# Questions to Ask of a Binder for a MOSC Domain

The starting design is a minibinder of 64 residues, aimed at the MOSC domain-containing protein from Gammaproteobacteria bacterium. Everything said here about structure and binding was predicted on a computer, and none of it has been measured.

Target sequence: MNTNNYVSGRLEWIGVRENQGDIKSLDSVIAIKGKGLDGDKITLKKSKKRQVTLMQKEHISVILSLAQEDDQDKINNIQYYFKRNLLISNYNIHNLKGKLFTIGEAKFLGTGDCKPCKKIENILGKKMLDAMQGMGGITAAVEQSGKIKISDKIKLDIS

Starting design: MSEFEEAVEILVKLLEAFRKGEMSEEEAKEKAREYFRNTDDGELKKIFDKVIKKIDKLAKERKQ

The two are predicted to dock like this:
Amino acid sequence: MNTNNYVSGRLEWIGVRENQGDIKSLDSVIAIKGKGLDGDKITLKKSKKRQVTLMQKEHISVILSLAQEDDQDKINNIQYYFKRNLLISNYNIHNLKGKLFTIGEAKFLGTGDCKPCKKIENILGKKMLDAMQGMGGITAAVEQSGKIKISDKIKLDIS
Amino acid sequence: MSEFEEAVEILVKLLEAFRKGEMSEEEAKEKAREYFRNTDDGELKKIFDKVIKKIDKLAKERKQ
Repeated sequence: MNTNNYVSGRLEWIGVRENQGDIKSLDSVIAIKGKGLDGDKITLKKSKKRQVTLMQKEHISVILSLAQEDDQDKINNIQYYFKRNLLISNYNIHNLKGKLFTIGEAKFLGTGDCKPCKKIENILGKKMLDAMQGMGGITAAVEQSGKIKISDKIKLDIS
Repeated sequence: MSEFEEAVEILVKLLEAFRKGEMSEEEAKEKAREYFRNTDDGELKKIFDKVIKKIDKLAKERKQ
């Protein structure tokens, strides 16, 4: 029996990697058990624990401020540079690690930290990589397939 | 707006006010401490610590 423990979190943005490596934003997407998001081409080399990546929306402004990022075009498009799939607001997503949670019709297991890597430094520079430490988001596995869409809420699966 | 989202926004505004010279080092730190004096949220504590350290670093750079 699932409780109705909706937390205040909300899905704000969905991004998938196209064939050329560019990120495409979507209003909705199918999450596929054991694989990740439909159409996300980078998933061809994903581990079982890193099928989907989530990032905290509120961390973005902190990261930009700590990095002293003032390039307005980069700021306005920064979610495309972080290479994360899902942007979540209004709930501390660190609390989802080790837990089952639902977004829309799909269920996920939070599997660990999504640490910024050397590739992020190559794209965004060392100041940004340093600012992202501890704020790179989390990884998750898709445990039940289903559709997710912008504005979907987060439900914790307590059972 | 949640308490978490609001708190993060306040910390960012304090750091930016200091960076722009609109607020002193001491005032920015004191306002940040007043807001976070009693927080139990570990994520807010980490962000708070990072903001304070950045203010310290920038203040030292201004003295050079």

How does it sit? Its first and third helices lie against the target, and the short stretch before the first helix joins in. At that end, the backbone of the binder's Ser2 hydrogen-bonds to the target's Asn90, and Phe4 rests on Gln56 and Asn92. Further along helix 1, Glu5 and Val8 lie against Glu58, Val12 meets Ser61 and Val62, Leu15 rests on Ser65, Glu16 hydrogen-bonds to Ser65, and Arg19 forms a salt bridge with Asp70 while lying on Gln68.

From helix 3, Glu43 hydrogen-bonds to His59, Ile47 covers Val62, and Lys50 and Lys54 reach the backbone of Gln133 and Leu66. The surface is mixed: greasy patches at Val62, Leu66 and Met135, with polar and charged groups between them. Each design below is compared with the parent, the best design so far.

## 1. Asparagine in place of Leu15

Q: Leu15, on helix 1, rests its greasy side chain on the target's Ser65. For binding to the target, is the design with asparagine in place of Leu15 an upgrade or a downgrade?

A: An upgrade, by prediction, and it becomes the parent. Asn15 now hydrogen-bonds to Ser65, and the binder's Glu16 also lies against that serine. The likely reason is polarity: asparagine can pair with a serine hydroxyl, and leucine cannot.

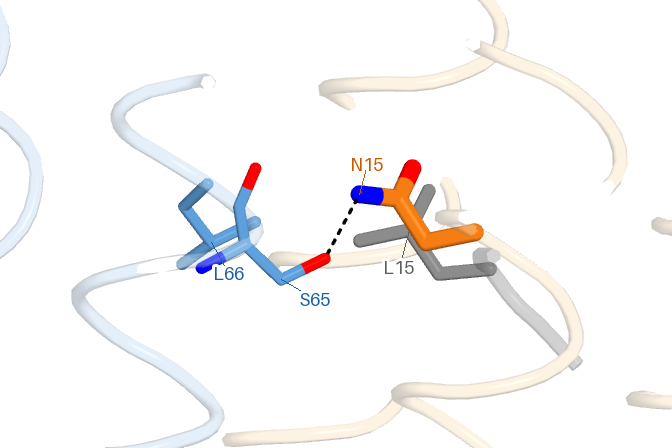
Asparagine in place of Leu15, with the old side chain in gray, the new one in orange, and the target's Ser65 and Leu66 in blue. Here and below, any dashes link polar atoms that lie close in one sampled model; a bond that most other predictions lack is treated as absent in the text.

## 2. Threonine in place of Arg19

Q: Arg19, near the end of helix 1, lies on the target's Gln68 and forms a salt bridge with Asp70. How should the design with threonine in place of Arg19 be ranked against the parent in binding the target?

A: Below the parent, in the computed ranking, so the parent stays. The model does not place this design reliably, so no new contacts can be read. Threonine is short and uncharged, and the loss of the salt bridge probably explains the drop.

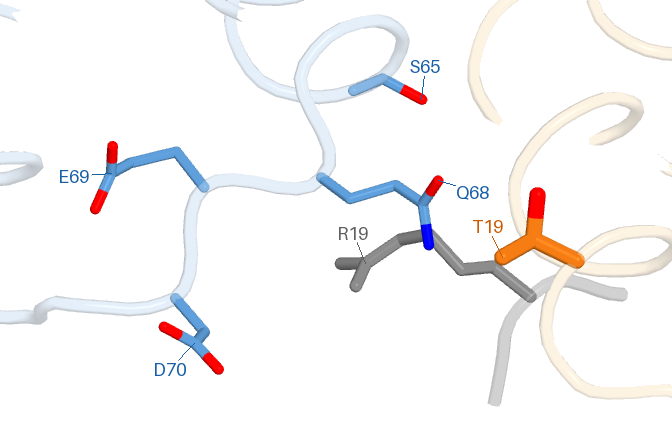
Threonine in place of Arg19, near the target's Ser65, Gln68, Glu69 and Asp70.

## 3. Alanine in place of Lys50

Q: Lys50, on helix 3, lies along the target's Leu66 and Met135. Is the interaction with the target likely to be reinforced by alanine in place of Lys50?

A: No, it is likely undermined, and the parent is kept. Ala50 just grazes Leu66 and no longer reaches Met135. Nearby, the binder's Ile47 picks up His59, while Lys54 loses its contact with Gln68. Alanine is probably too small to cover this part of the surface.

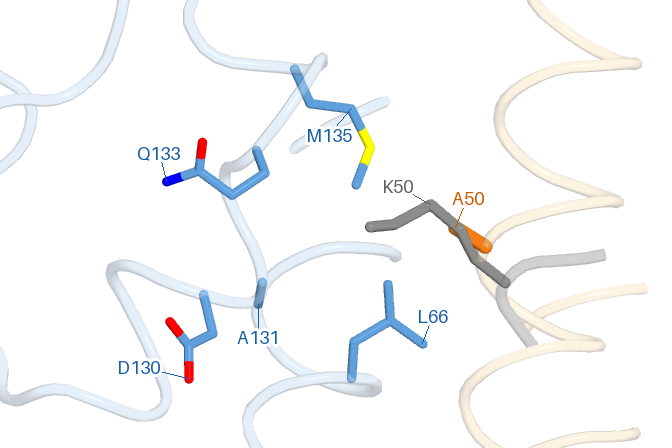
Alanine in place of Lys50, near the target's Leu66, Asp130, Ala131, Gln133 and Met135.

## 4. Isoleucine in place of Val8, histidine in place of Arg19

Q: Two changes come together on helix 1. Val8 makes only light contact with the target's Glu58, Ser61 and Val62, while Arg19 holds Asp70 through its salt bridge and lies on Gln68. Do isoleucine in place of Val8 and histidine in place of Arg19 damage binding to the target?

A: They do; predicted binding suffers badly, and the parent stands. The modelled complex is too uncertain to show what either new residue touches. Weakening the charge pairing with Asp70 is a plausible cause, but the pair cannot say how much is owed to isoleucine.

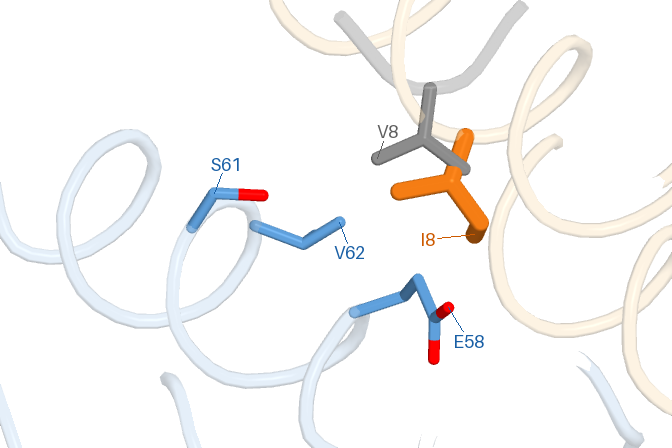
Isoleucine in place of Val8, near the target's Glu58, Ser61 and Val62.

## 5. Glutamine in place of Arg19

Q: Arg19 still pairs with the target's Asp70 and covers Gln68. How is the thermodynamic favourability of binding affected by glutamine in place of Arg19?

A: It goes down, and by a large margin, according to the prediction. The parent carries on unchanged. No trustworthy placement emerges for Gln19. Glutamine is polar and fairly long but has no charge, which suggests that polarity alone does not replace the positive charge facing Asp70.

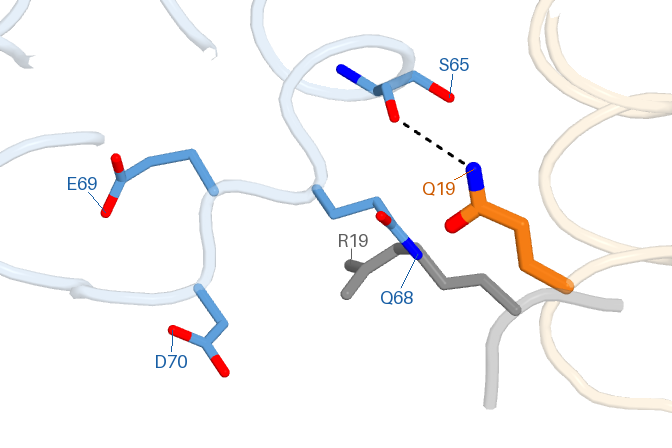
Glutamine in place of Arg19, near the target's Ser65, Gln68, Glu69 and Asp70.

## 6. Arginine in place of Glu16

Q: Glu16, on helix 1, hydrogen-bonds to the target's Ser65 and lies against it, though its negative charge is also close to that of Asp70. Would arginine in place of Glu16 likely compromise the hold of the binder on the target?

A: Yes, likely compromising it, and severely; the parent remains. The prediction gives no dependable position for Arg16. On charge alone, arginine might have suited Asp70. Its greater bulk beside Ser65 may be what costs the design, but the contacts do not settle it.

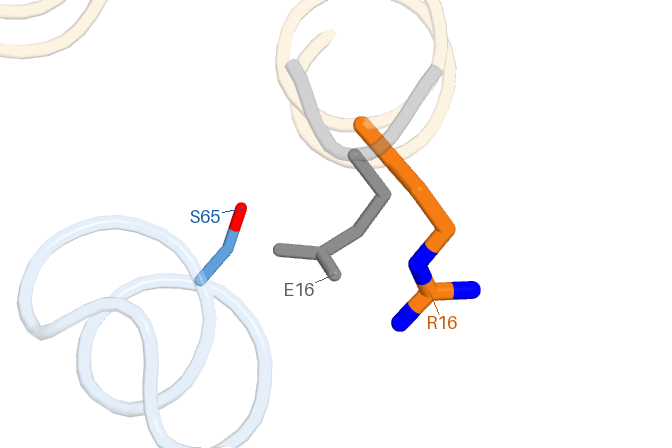
Arginine in place of Glu16, near the target's Ser65.

## 7. Isoleucine in place of Phe4, proline in place of Glu5

Q: In the parent, Phe4 lies against the target's Glu58, and so does its neighbor Glu5, despite the like charges. For binding to the target, is the design with isoleucine in place of Phe4 and proline in place of Glu5 an upgrade or a downgrade?

A: A downgrade, by prediction, and the parent is retained. Ile4 keeps no lasting contact with the target, while Pro5 touches Glu58 and Asn90. Losing the broad aromatic ring may be part of the cost, but the two changes are not separated.

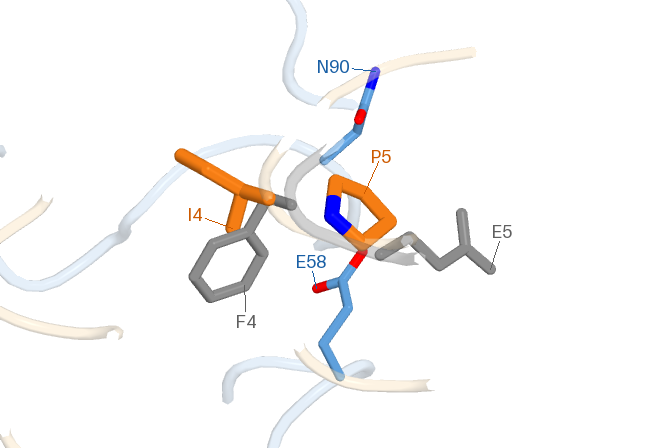
Isoleucine in place of Phe4 and proline in place of Glu5, near the target's Glu58 and Asn90.

## 8. Leucine in place of Asn15, phenylalanine in place of Ile47

Q: Asn15 hydrogen-bonds to the target's Ser65, and Ile47, on helix 3, covers Val62. How should the design with leucine in place of Asn15 and phenylalanine in place of Ile47 be ranked against the parent in binding the target?

A: Far below the parent, as predicted, so neither change is carried forward. Where the new side chains would settle is unclear. Leucine restores the starting residue and gives up the hydrogen bond, which probably accounts for some of the loss. The share due to phenylalanine is not isolated.

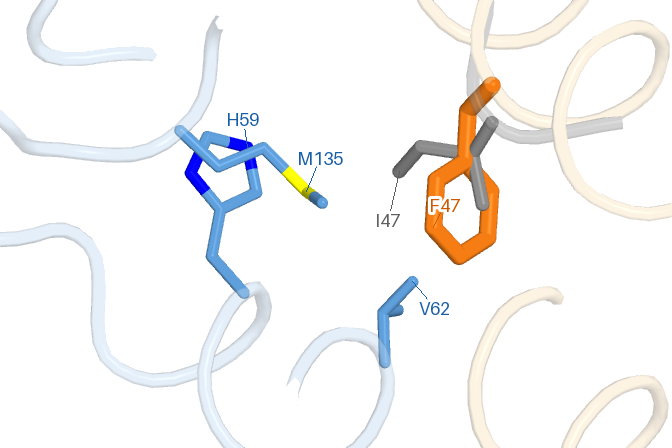
Phenylalanine in place of Ile47, laid onto the earlier design's pose, near the target's His59, Val62 and Met135.

## 9. Histidine in place of Arg19, threonine in place of Leu58

Q: Arg19 holds the target's Asp70 by a salt bridge and lies on Gln68. Leu58, on helix 3, only brushes Gln68. Is the interaction with the target likely to be reinforced by histidine in place of Arg19 and threonine in place of Leu58?

A: No, it is likely undermined, and the parent holds its place. His19 still covers Gln68, but the salt bridge is gone. Thr58 brushes Gln68 much as leucine did, and the binder's Glu16 no longer lies against Ser65. Histidine is mostly uncharged at neutral pH, so weaker pairing with Asp70 is the likelier cause.

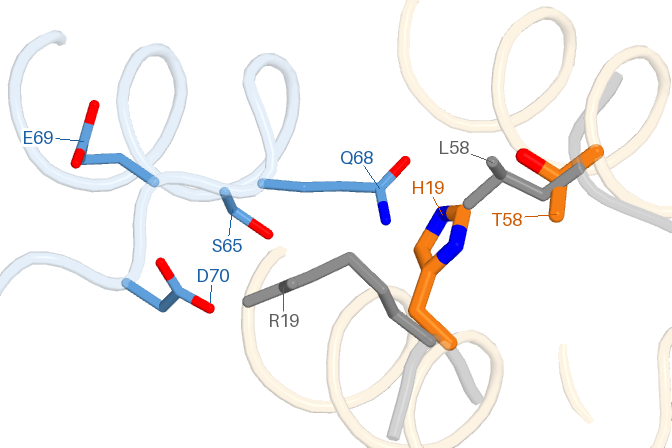
Histidine in place of Arg19 and threonine in place of Leu58, near the target's Ser65, Gln68, Glu69 and Asp70.

## 10. Threonine in place of Ser2, glutamate in place of Lys54

Q: Ser2, ahead of helix 1, hydrogen-bonds to the target's Asn90 and lies against it. Lys54, on helix 3, hydrogen-bonds to the backbone of Leu66 and rests on Leu66 and Gln68. Do threonine in place of Ser2 and glutamate in place of Lys54 damage binding to the target?

A: They do; binding is predicted to suffer, and the parent stays. Thr2 touches Asn90 without the hydrogen bond. Glu54 still meets Leu66, but its hydrogen bond and the contact with Gln68 are lost. Those losses probably matter together, and neither change can be blamed alone.

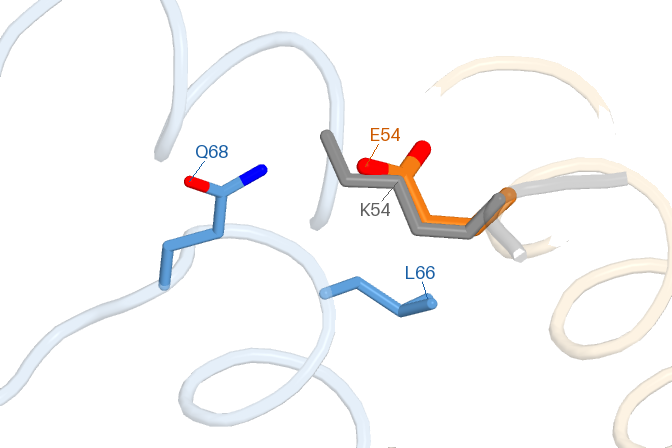
Glutamate in place of Lys54, near the target's Leu66 and Gln68.

## 11. Aspartate in place of Glu5, valine in place of Ile47

Q: Glu5 lies against the target's Glu58 in spite of the like charges, and Ile47 covers Val62. How is the thermodynamic favourability of binding affected by aspartate in place of Glu5 and valine in place of Ile47?

A: It goes down sharply in the prediction, and the parent is unchanged. The computed pose is not firm enough to show new contacts. Both replacements are shorter versions of what they replace, so lost reach is a possible reason, though which one matters more is unknown.

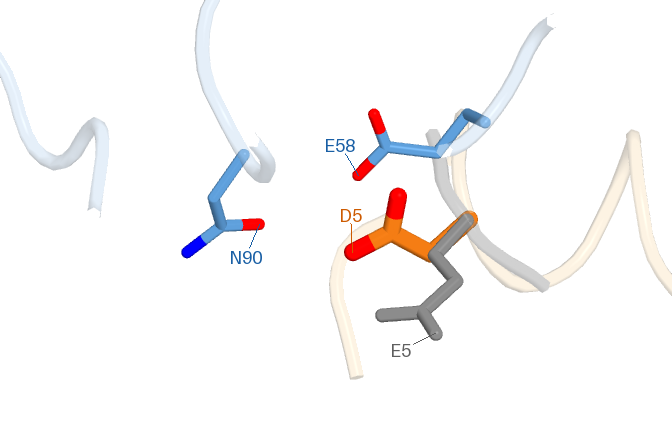
Aspartate in place of Glu5, laid onto the earlier design's pose, near the target's Glu58 and Asn90.

## 12. Glutamine in place of Glu16

Q: Glu16 hydrogen-bonds to the target's Ser65 and rests against it, with Asp70's like charge nearby. Would glutamine in place of Glu16 likely compromise the hold of the binder on the target?

A: Yes, likely compromising it, again by a wide margin, and the parent goes on. Gln16 has no reliable modelled position. Glutamine nearly matches glutamate in size and can also hydrogen-bond, so the lost negative charge seems to matter. The contacts do not show why, especially with Asp70 so near.

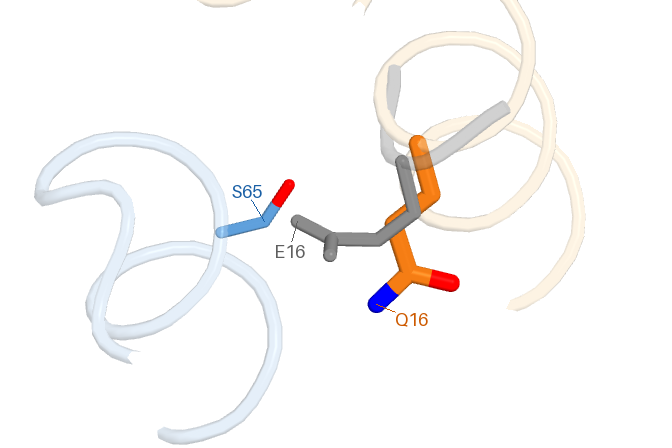
Glutamine in place of Glu16, near the target's Ser65.

## 13. Phenylalanine in place of Glu5, lysine in place of Glu43

Q: Glu5 lies against the target's Glu58, and Glu43, on helix 3, lightly touches His59 and Asn92. For binding to the target, is the design with phenylalanine in place of Glu5 and lysine in place of Glu43 an upgrade or a downgrade?

A: A downgrade, and a large one by prediction; the parent survives. The model cannot say with confidence where either new side chain goes. Both changes remove a negative charge, which may be unfavorable here, but their effects remain tangled.

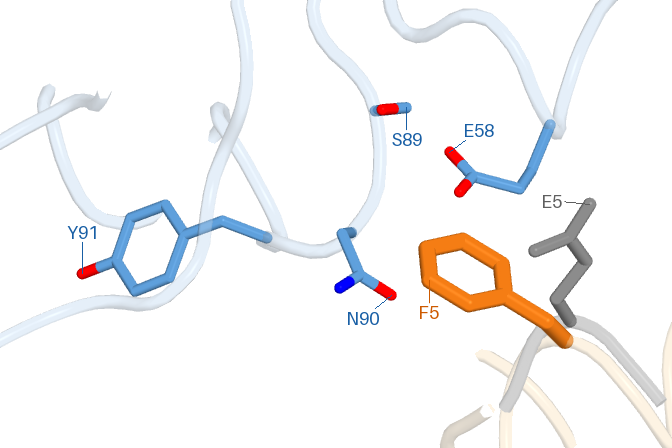
Phenylalanine in place of Glu5, laid onto the earlier design's pose, near the target's Glu58, Ser89, Asn90 and Tyr91.

## 14. Arginine in place of Lys50

Q: Lys50 lies along the target's Leu66 and Met135. How should the design with arginine in place of Lys50 be ranked against the parent in binding the target?

A: Above the parent, in the computed ranking, and it becomes the new parent. Arg50 keeps Leu66 and hydrogen-bonds to the backbone of Ala131 and Gln133, though it gives up Met135. Arginine's larger polar head can form several hydrogen bonds at once, which probably explains the gain.

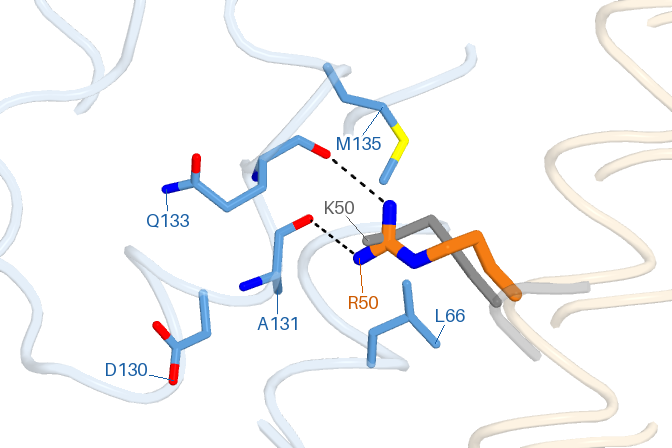
Arginine in place of Lys50, near the target's Leu66, Asp130, Ala131, Gln133 and Met135.

## 15. Serine in place of Lys13

Q: Lys13, on helix 1, has no lasting contact with the target. Is the interaction with the target likely to be reinforced by serine in place of Lys13?

A: Yes, it is likely reinforced, and this design becomes the parent. Yet Ser13 makes no lasting contact either, so the interface offers no explanation for the predicted gain.

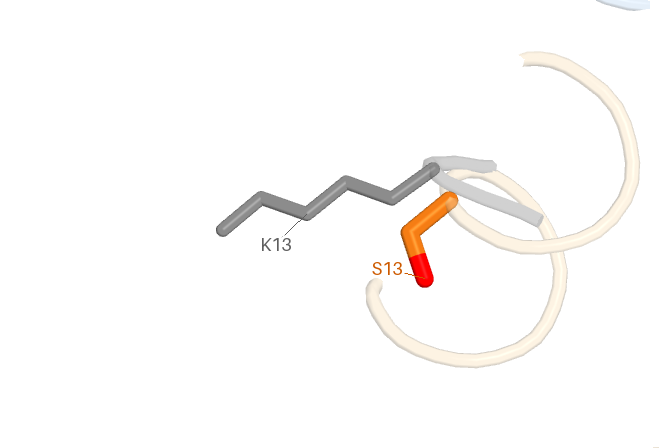
Serine in place of Lys13, with no target residue close enough to be drawn.

## 16. Valine in place of Phe4, leucine in place of Glu5

Q: Phe4 and Glu5 both lie against the target's Glu58. Do valine in place of Phe4 and leucine in place of Glu5 damage binding to the target?

A: They do; predicted binding suffers heavily, and the parent is kept. No settled arrangement can be read for either residue. Valine offers much less surface than phenylalanine, a possible cause, but leucine arrives with it and the blame cannot be divided.

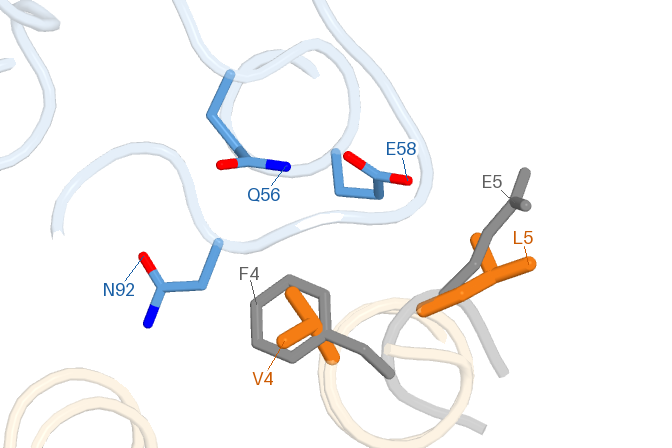
Valine in place of Phe4 and leucine in place of Glu5, near the target's Gln56, Glu58 and Asn92.

## 17. Histidine in place of Lys20, arginine in place of Lys63

Q: Neither Lys20, at the end of helix 1, nor Lys63, at the end of helix 3, has a lasting contact with the target. How is the thermodynamic favourability of binding affected by histidine in place of Lys20 and arginine in place of Lys63?

A: It goes up, by prediction, and both changes enter the parent. His20 comes just within reach of Asp70, while Arg63 still touches nothing steadily. The contact with Asp70 may help, but it is faint, and the two changes are not tested apart.

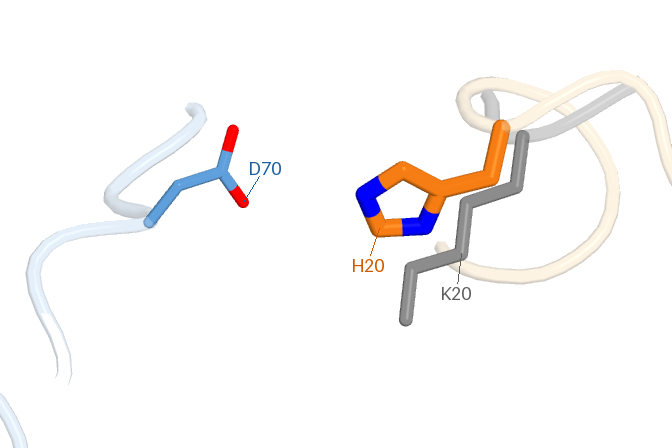
Histidine in place of Lys20, near the target's Asp70.

## 18. Lysine in place of Glu22, phenylalanine in place of Lys46

Q: Glu22, in the loop after helix 1, and Lys46, on helix 3, both lack lasting contact with the target. Would lysine in place of Glu22 and phenylalanine in place of Lys46 likely compromise the hold of the binder on the target?

A: Unlikely; the hold would probably tighten, and this design becomes the parent. Phe46 settles against Gly134 and Met135, and the binder's His20 now hydrogen-bonds to Asp70, while Arg50 loses its bond to Ala131. Lys22 touches nothing steadily. The aromatic ring's greasy contact with Met135 is the likeliest source of the gain, though the pair is not separated.

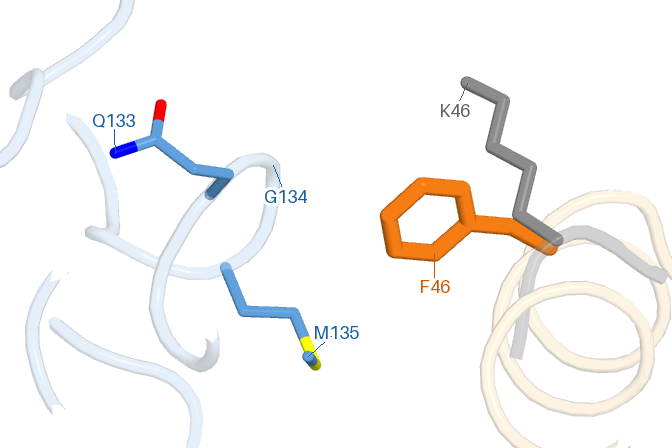
Phenylalanine in place of Lys46, near the target's Gln133, Gly134 and Met135.

## The design that comes out ahead

This last design is the best overall, predicted to bind far better than the starting one. It carries Ser13, Asn15, His20, Lys22, Phe46, Arg50 and Arg63.

Final design: MSEFEEAVEILVSLNEAFRHGKMSEEEAKEKAREYFRNTDDGELKFIFDRVIKKIDKLAKERRQ

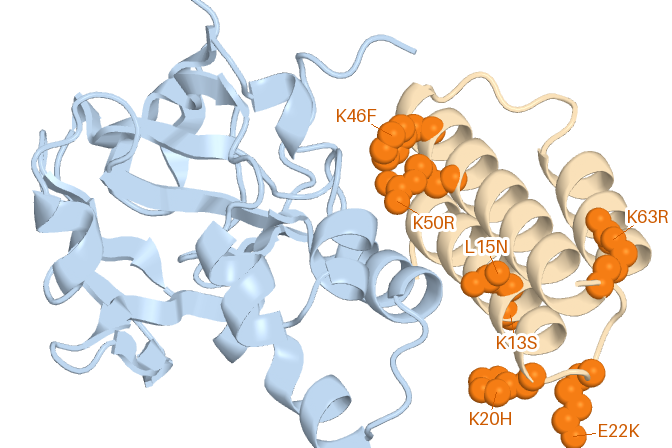
The whole final complex, with the target in pale blue, the binder in pale orange, and the side chains that differ from the start as orange spheres.

## What this target wants from a binder

The predictions favor a positive arginine at position 19, facing the target's Asp70: threonine, glutamine and histidine all fare worse there, the last only in paired changes. They favor glutamate at 16, beside Ser65, since both arginine and glutamine cost a great deal. At 15, a polar asparagine that can hydrogen-bond to Ser65 is preferred to leucine.

On helix 3, position 50 wants length and hydrogen-bonding ability, with arginine ahead of lysine and lysine ahead of alanine. Position 46 appears to suit an aromatic side chain against Gly134 and Met135, and 54 appears to suit lysine near Leu66, though both were changed only alongside another residue.

The same doubt covers Phe4, Glu5 and Ile47. Every design that alters them is predicted to do worse, but always with a second change, so keeping them is the cautious choice. What to avoid is clearer: losing the charge at 19 or 16, or shrinking the side chain at 50. And the gain from serine at 13 is a reminder that a contact map does not explain everything.